Q: The target is a PepSY domain-containing protein from Pseudomonadota.

Target sequence: MISIFILGLAGCETPDAGGGRKVVASGKEDVDLNAVPAEVIALVRASQPELNVSEAEYETRDGNEYYDVGGTMPDGSELELDITRIDGVWTVVETQRDIEMASTPDAVAQALQSKVAGWSPDRIIESDQGDGVVIYEFFGKDGAGEDTKIEVKYEGGQAEVLVDEWLH

Starting minibinder: SSSDKLDFHGGRGWFFLLRFARRKDSGLDKIPGLEELEERDLEFPALRAVDEARENPGMTKDELKEAFLRLVRERAAERRAAAEAAAA

Structure prediction before any mutation:
Amino acid sequence: MISIFILGLAGCETPDAGGGRKVVASGKEDVDLNAVPAEVIALVRASQPELNVSEAEYETRDGNEYYDVGGTMPDGSELELDITRIDGVWTVVETQRDIEMASTPDAVAQALQSKVAGWSPDRIIESDQGDGVVIYEFFGKDGAGEDTKIEVKYEGGQAEVLVDEWLH
Amino acid sequence: SSSDKLDFHGGRGWFFLLRFARRKDSGLDKIPGLEELEERDLEFPALRAVDEARENPGMTKDELKEAFLRLVRERAAERRAAAEAAAA
Repeated sequence: MISIFILGLAGCETPDAGGGRKVVASGKEDVDLNAVPAEVIALVRASQPELNVSEAEYETRDGNEYYDVGGTMPDGSELELDITRIDGVWTVVETQRDIEMASTPDAVAQALQSKVAGWSPDRIIESDQGDGVVIYEFFGKDGAGEDTKIEVKYEGGQAEVLVDEWLH
Repeated sequence: SSSDKLDFHGGRGWFFLLRFARRKDSGLDKIPGLEELEERDLEFPALRAVDEARENPGMTKDELKEAFLRLVRERAAERRAAAEAAAA
């Protein structure tokens, strides 16, 4: 008898999510903009002077306070900032915005085209990680009509289509 | 009109729905099959609810939330059925 051992597949199917994070149904609380610290609002205004702030959320995660501040830009696009304290200083650690394909770096657009030639995404989210990494999230339907999300990492002028979902 | 109406010029409401989904009072935690879902399983329902709103001028914020939750329920049911079929 020949025994075949497949490491990591013994009696289990790989999760179908491509590295996706499971839904957390709760964890953040909506807060009145008046309850957001003045320093956080000042940081948002300095970072995104054209943003019409409309909503905020508060969360404590691993002993750290987070504010997620969102609104609309003059062109009607949506933008959200994730803000926490780093060494006692309020810092923007992620900025997400709704963009058009023409706003993607050429390298990102080329990487996407190489992966899925001729694909027209329905929505594009730019996620600036605050550390020199920018993640581009592309949402659309594949040729079979199934929902498809593709993420492209952009760093140092180089684009890489991600196999696993980027953890935010 | 109502102050409850969303401005859908530009087709934006996606972040609004994802913020709503994270709130304690969203009702998301009551959806059967939620354990089968990943974050993209909220992102796509939000996108499709906004598509419905673009096609239906006059949709209120509450109607948009209802459309979103309906689409999440549909997706959760599909995921559960797929999981059950795979287990058979």

Every structure and change in binding described here is computed rather than measured.

Quick sanity check on the binder's Gly11→Glu/Lys24→Pro: predicted gain, loss, or wash?

A: A wash. Both are loop positions. Glu11 gains a backbone hydrogen bond to target Arg123 but brings its charge near the target's acidic Asp98 and Glu100, so the effects may cancel. Pro24 gives up only a faint contact with target Ser26. Neither is kept.

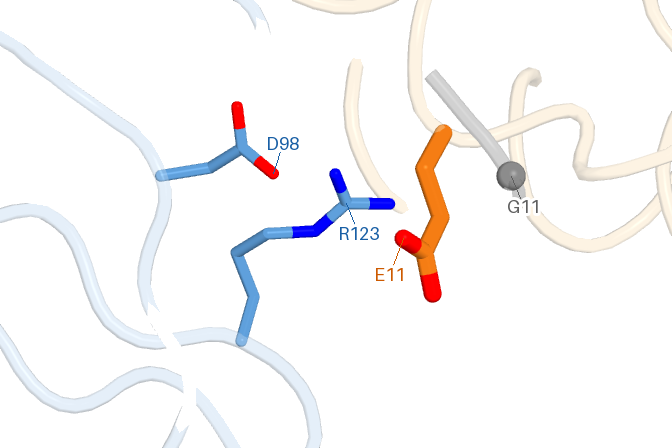
Gly11→Glu near target Asp98 and Arg123, with the old side chain gray, the new one orange and target residues blue. Only one of the repeated predictions is pictured each time, with dashes for its possible hydrogen bonds; the text follows the consensus of the predictions, so the two can differ.

Q: Is predicted binding better after Arg12→Lys/Glu39→Leu, or not?

A: Not better; unchanged. Lys12, in a loop, rests against target Glu78 as arginine does. In helix 2, Leu39 loses packing with target Arg21 and sheds a like-charge pairing with Glu165, while the backbone hydrogen bond to Arg21 survives. The parent sequence stays.

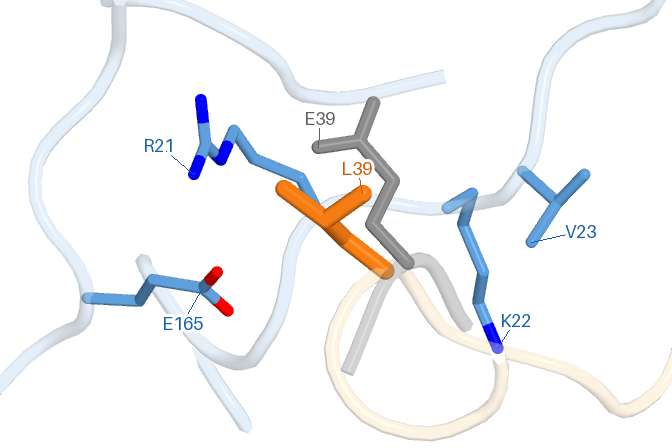
Glu39→Leu beside target Arg21 and Glu165.

Q: Would the binder be expected to bind better or worse after Phe15→Val?

A: Far worse. From helix 1, Phe15 lies against target Glu78, Gln96 and Ile125, whereas valine only grazes Glu80. It is probably too short to fill this patch, and is dropped.

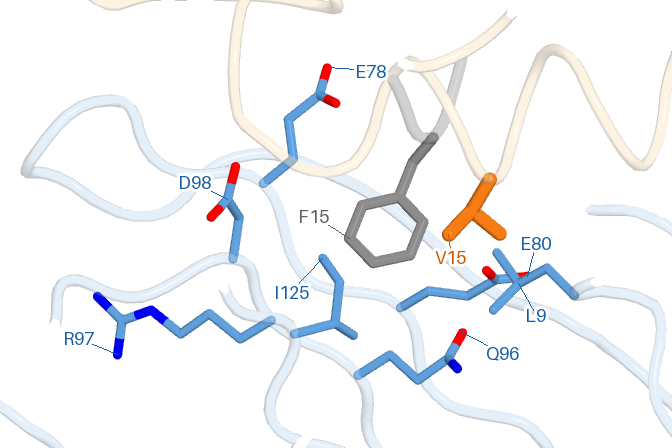
Phe15→Val among target Glu78, Glu80, Gln96 and Ile125.

Q: Is the Ser1→Gln variant a stronger predicted binder than the parent sequence?

A: No, equivalent. Neither residue at the binder's N-terminus makes lasting contact with the target, and serine stays.

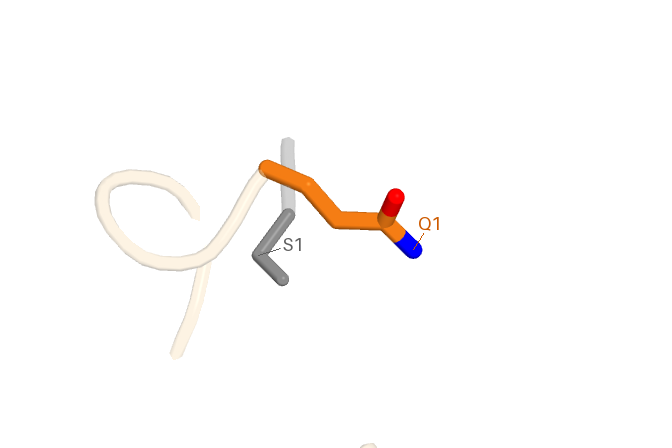
Ser1→Gln, with the old binder overlaid on the new pose and no target residue close enough to draw.

Q: Describe the change in predicted affinity resulting from Phe15→His.

A: It falls. Histidine still meets target Glu78 but loses Gln96 and Ile125. A smaller, polar ring seems a poor match for the nonpolar Ile125, so Phe15 remains.

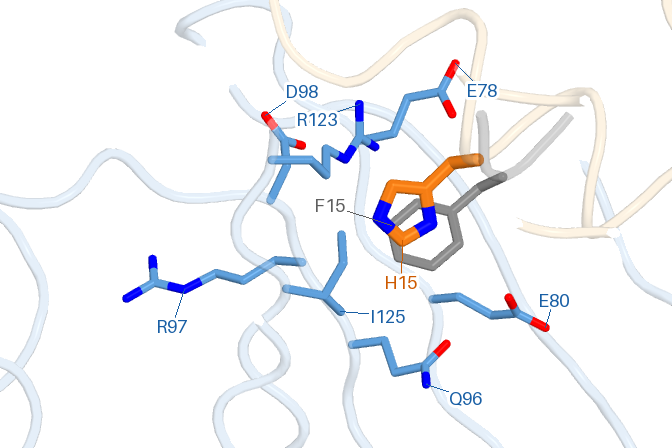
Phe15→His near target Glu78, Gln96 and Ile125.

Q: Which direction does the modelled affinity move with Leu34→Tyr/Arg75→Asn?

A: Nowhere; it stays put. Loop position 34 loses its contact with target Val23, and position 75, in helix 3, its salt bridge to target Asp147. These may be dispensable, or offset by a new hydrogen bond from binder Arg40 to Asp147's backbone. The pair is not adopted.

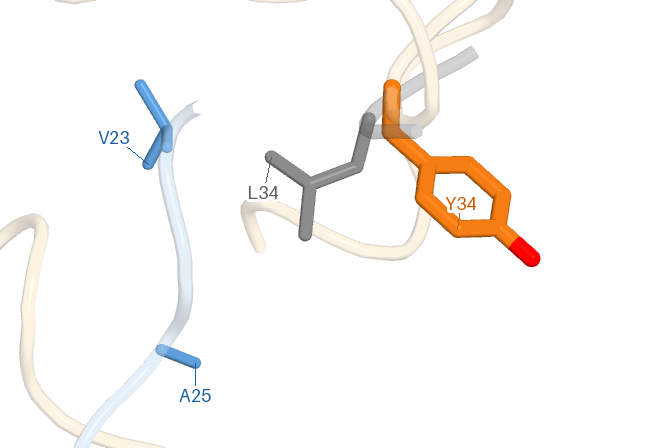
Leu34→Tyr near target Val23 and Ala25.

Q: Quick check on Trp14→Phe/Leu18→Arg: predicted gain, loss, or wash?

A: Gain. In helix 1, Phe14 preserves tryptophan's contacts with target Arg123, Ile125 and Phe139, and its backbone hydrogen bond to Glu78. Where Leu18 has no steady partner, Arg18 forms a hydrogen bond to target Gln96 and a salt bridge to Glu137. Those polar links could explain the gain, though the substitutions are not separated. This candidate becomes the parent sequence.

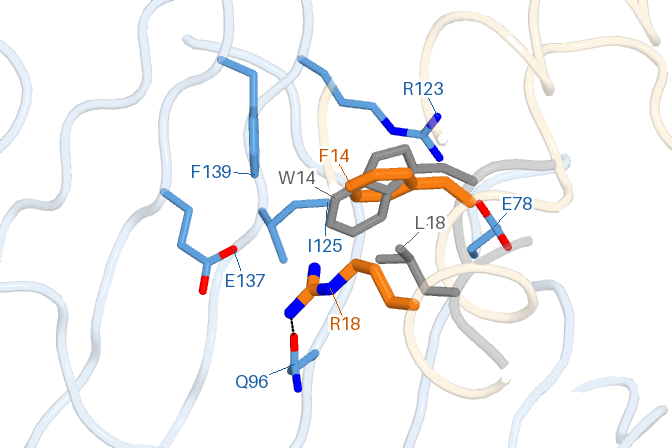
Trp14→Phe/Leu18→Arg facing target Gln96, Arg123, Ile125, Glu137 and Phe139.

Q: Is computed binding better after Glu38→Met/Glu39→Gln, or not?

A: Not better; about the same. Met38, just before helix 2, keeps target Arg21 but loses Gly20. Gln39 forfeits packing and a salt bridge with Arg21 yet retains the backbone hydrogen bond, which may matter more than the side chain. Both glutamates stay.

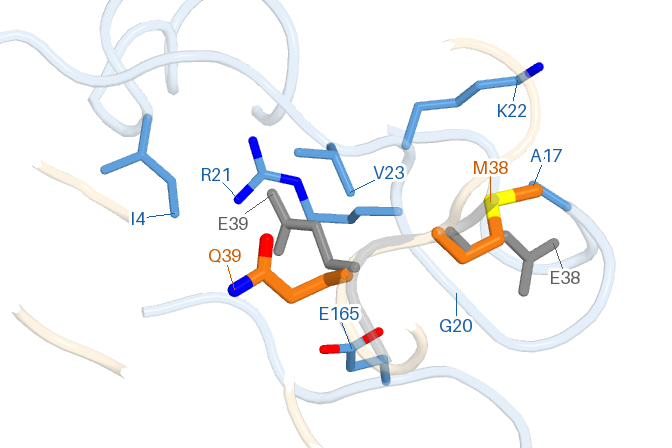
Glu38→Met/Glu39→Gln beside target Gly20 and Arg21.

Q: Would the binder be predicted to bind better or worse after Arg19→Tyr/Lys24→Leu?

A: Worse. Arg19, in helix 1, forms salt bridges with target Glu55, Glu57 and Glu80; neutral tyrosine instead meets Lys28 and hydrogen-bonds to Gln96. Leu24 trades a backbone hydrogen bond with target Ser26 for contact with Ala25 and Gly27. The lost charge is a likely cause, but either substitution could contribute. Both are discarded.

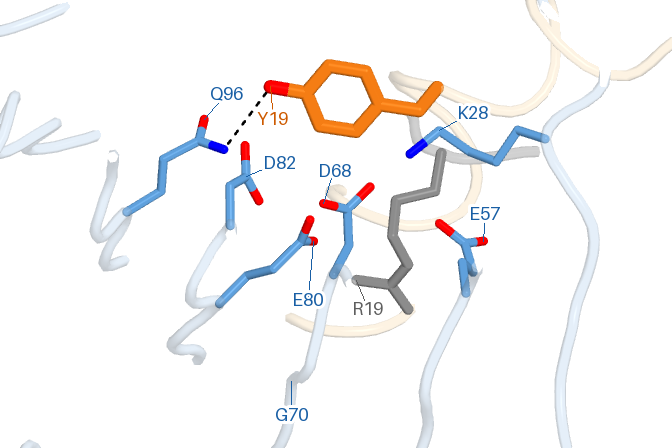
Arg19→Tyr among target Lys28, Glu57, Glu80 and Gln96.

Q: Is the Leu6→Met/Lys24→Ile variant a stronger predicted binder than the parent sequence?

A: No, equivalent. Loop position 6 only brushes target Glu55 either way. Ile24 loses the backbone bond to target Ser26 and lightly meets Ala25 and Lys28, suggesting that bond is expendable. Neither is carried forward.

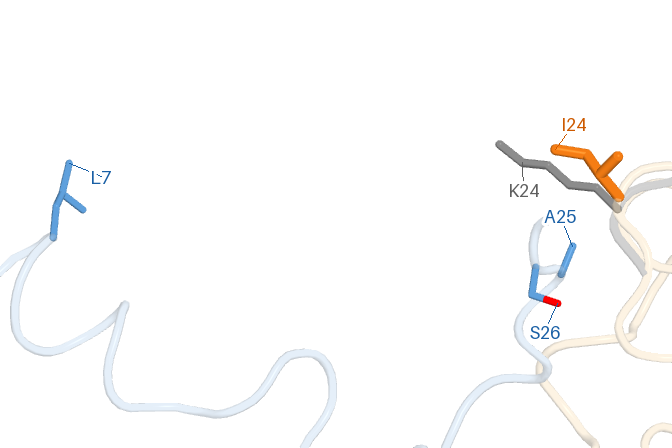
Lys24→Ile near target Ala25 and Ser26.

Q: Describe the change in predicted affinity resulting from Phe16→Tyr/Leu42→Trp.

A: It holds steady, although the pose shifts. Tyr16 in helix 1 still leans on target Glu55, and Trp42 in helix 2 on target Val23. The extra bulk finds no new partner, and the parent sequence stands.

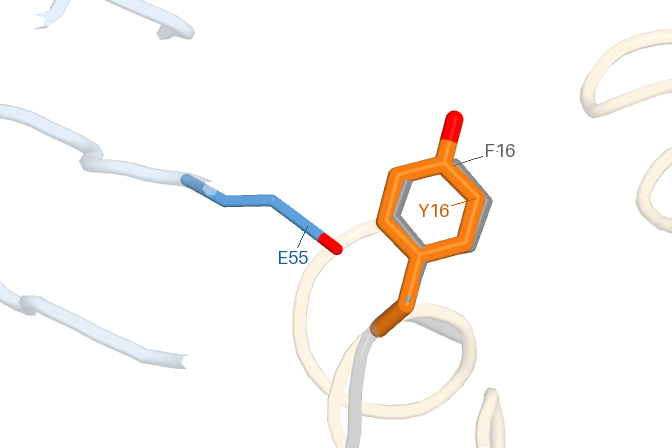
Phe16→Tyr beside target Glu55.

Q: Which direction does the predicted affinity move with Phe15→Leu?

A: Upward. Leucine keeps target Glu78, Gln96, Arg97 and Ile125, plus the backbone hydrogen bond to Glu78, while releasing Leu79 and Glu80. Binder Phe16 also gains a backbone bond to Glu78. Longer than valine and less polar than histidine, leucine may fill the patch while letting the helix sit better than phenylalanine allows. It joins the parent sequence.

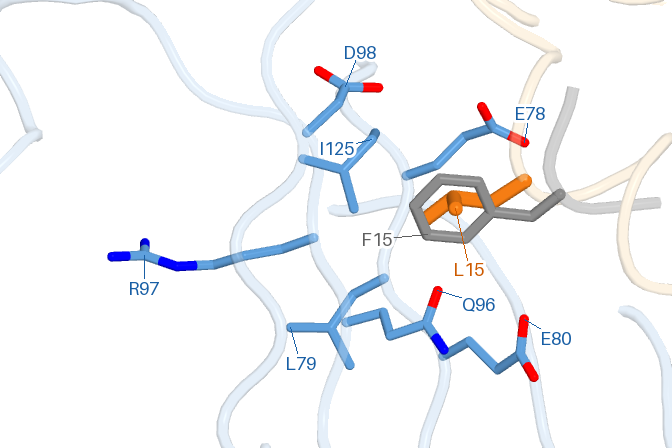
Phe15→Leu among target Glu78, Gln96, Arg97 and Ile125.

Q: Sanity check on Asp7→Gly: predicted gain, loss, or wash?

A: Wash. This loop position has no steady target partner before or after, so Asp7 stays.

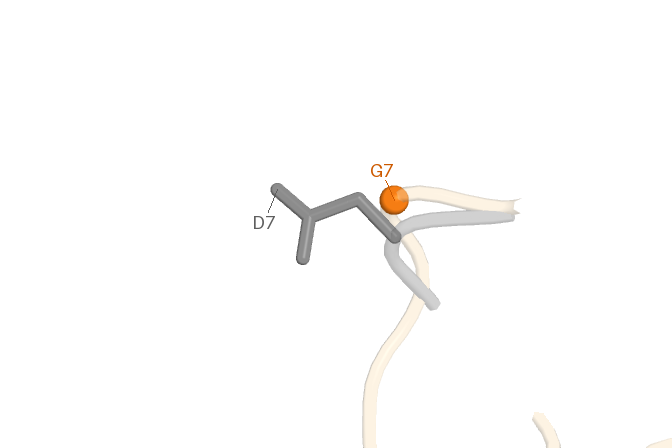
Asp7→Gly, with no target residue near enough to draw.

Q: Is modelled binding better after Arg19→Ile, or not?

A: No, it's worse. Isoleucine still touches target Glu57 and Glu80 but cannot form arginine's salt bridges to Glu55 and Glu80. Binder Arg18 also loses its hydrogen bond to target Gln96. Taken with the tyrosine result, this suggests the acidic cluster wants a positive charge. Arg19 is retained.

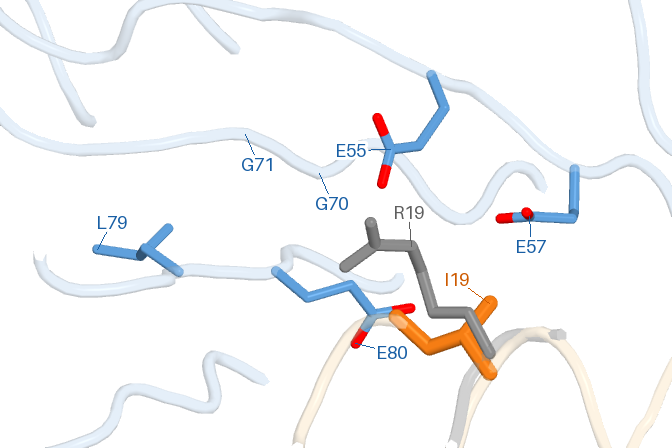
Arg19→Ile facing target Glu55, Glu57 and Glu80.

Q: Would the binder be expected to bind better or worse after Arg18→His/Arg40→Asn?

A: Worse. Shorter and mostly uncharged, His18 only skims target Gln96, losing that hydrogen bond and the salt bridge to Glu137. Position 40, in helix 2, merely swaps a slight contact with target Glu165 for one with Lys149. Position 18 is therefore the likelier cause, though not isolated. Both arginines stay.

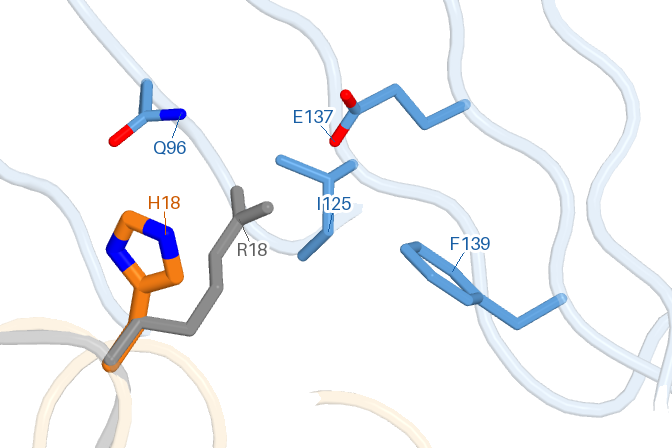
Arg18→His near target Gln96 and Glu137.

Q: Is the Arg12→Leu/Leu15→Ile variant a stronger predicted binder than the parent sequence?

A: No, equivalent. Leu12 stays against target Ser77 and Glu78, losing both a salt bridge to Asp98 and an unfavorable closeness to Arg123. Ile15 retains leucine's contacts and adds target Glu80, consistent with a mid-sized hydrophobic residue suiting this spot. The parent sequence is kept.

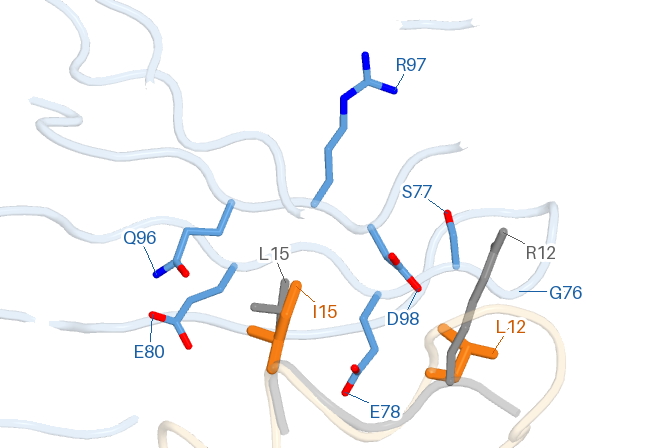
Arg12→Leu/Leu15→Ile near target Ser77, Glu78, Glu80, Gln96 and Asp98.

Q: Describe the change in predicted affinity resulting from Arg12→Lys/Phe20→Pro.

A: It holds steady. The pose shifts, and Lys12 forms a salt bridge with target Glu100 in place of Asp98. Position 20 has no steady target contact either way. Proline can disrupt helix 1, and binder Phe14 loses its backbone bond to target Glu78; the contacts don't explain why this is tolerated. Neither is adopted.

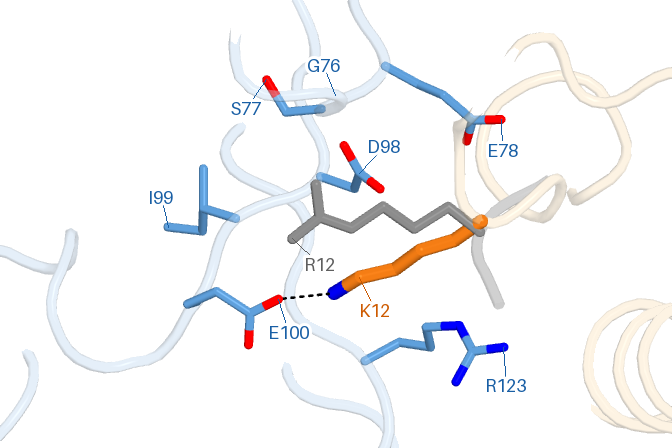
Arg12→Lys among target Asp98, Glu100 and Arg123.

Q: Which design comes out best, and what does this target want from a binder?

A: The best carries Trp14→Phe/Phe15→Leu/Leu18→Arg. It is predicted to bind far better than the starting design, with a confidently modelled interface.

Final sequence: SSSDKLDFHGGRGFLFLRRFARRKDSGLDKIPGLEELEERDLEFPALRAVDEARENPGMTKDELKEAFLRLVRERAAERRAAAEAAAA

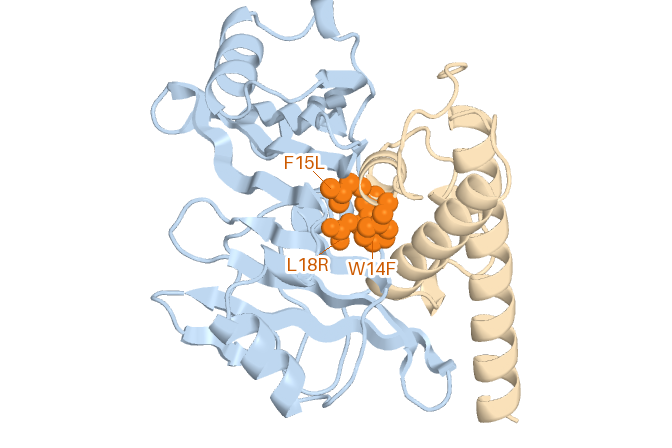
The final complex, with the target pale blue, the binder pale orange and side chains that differ from the start as orange spheres.

A: The predictions favor a first helix that combines nonpolar packing with long, positive side chains. Binder position 14 suits an aromatic ring against target Arg123, Ile125 and Phe139. Position 15 favors leucine, or apparently isoleucine, against Gln96 and Ile125, with the nearby binder backbone hydrogen-bonding to target Glu78. Arginine is favored at 18, reaching target Gln96 and Glu137, and at 19, facing Glu55, Glu57 and Glu80.

In the model, binder Glu43, Phe44 and Leu47 add contacts around target Phe139, but their preferences are untested. Binder positions 1, 6, 7, 12, 38 and 39 accept the substitutions tried without a predicted gain. The predictions argue against a short or polar side chain at 15, and against giving up the positive charge at 19 or, less certainly, at 18.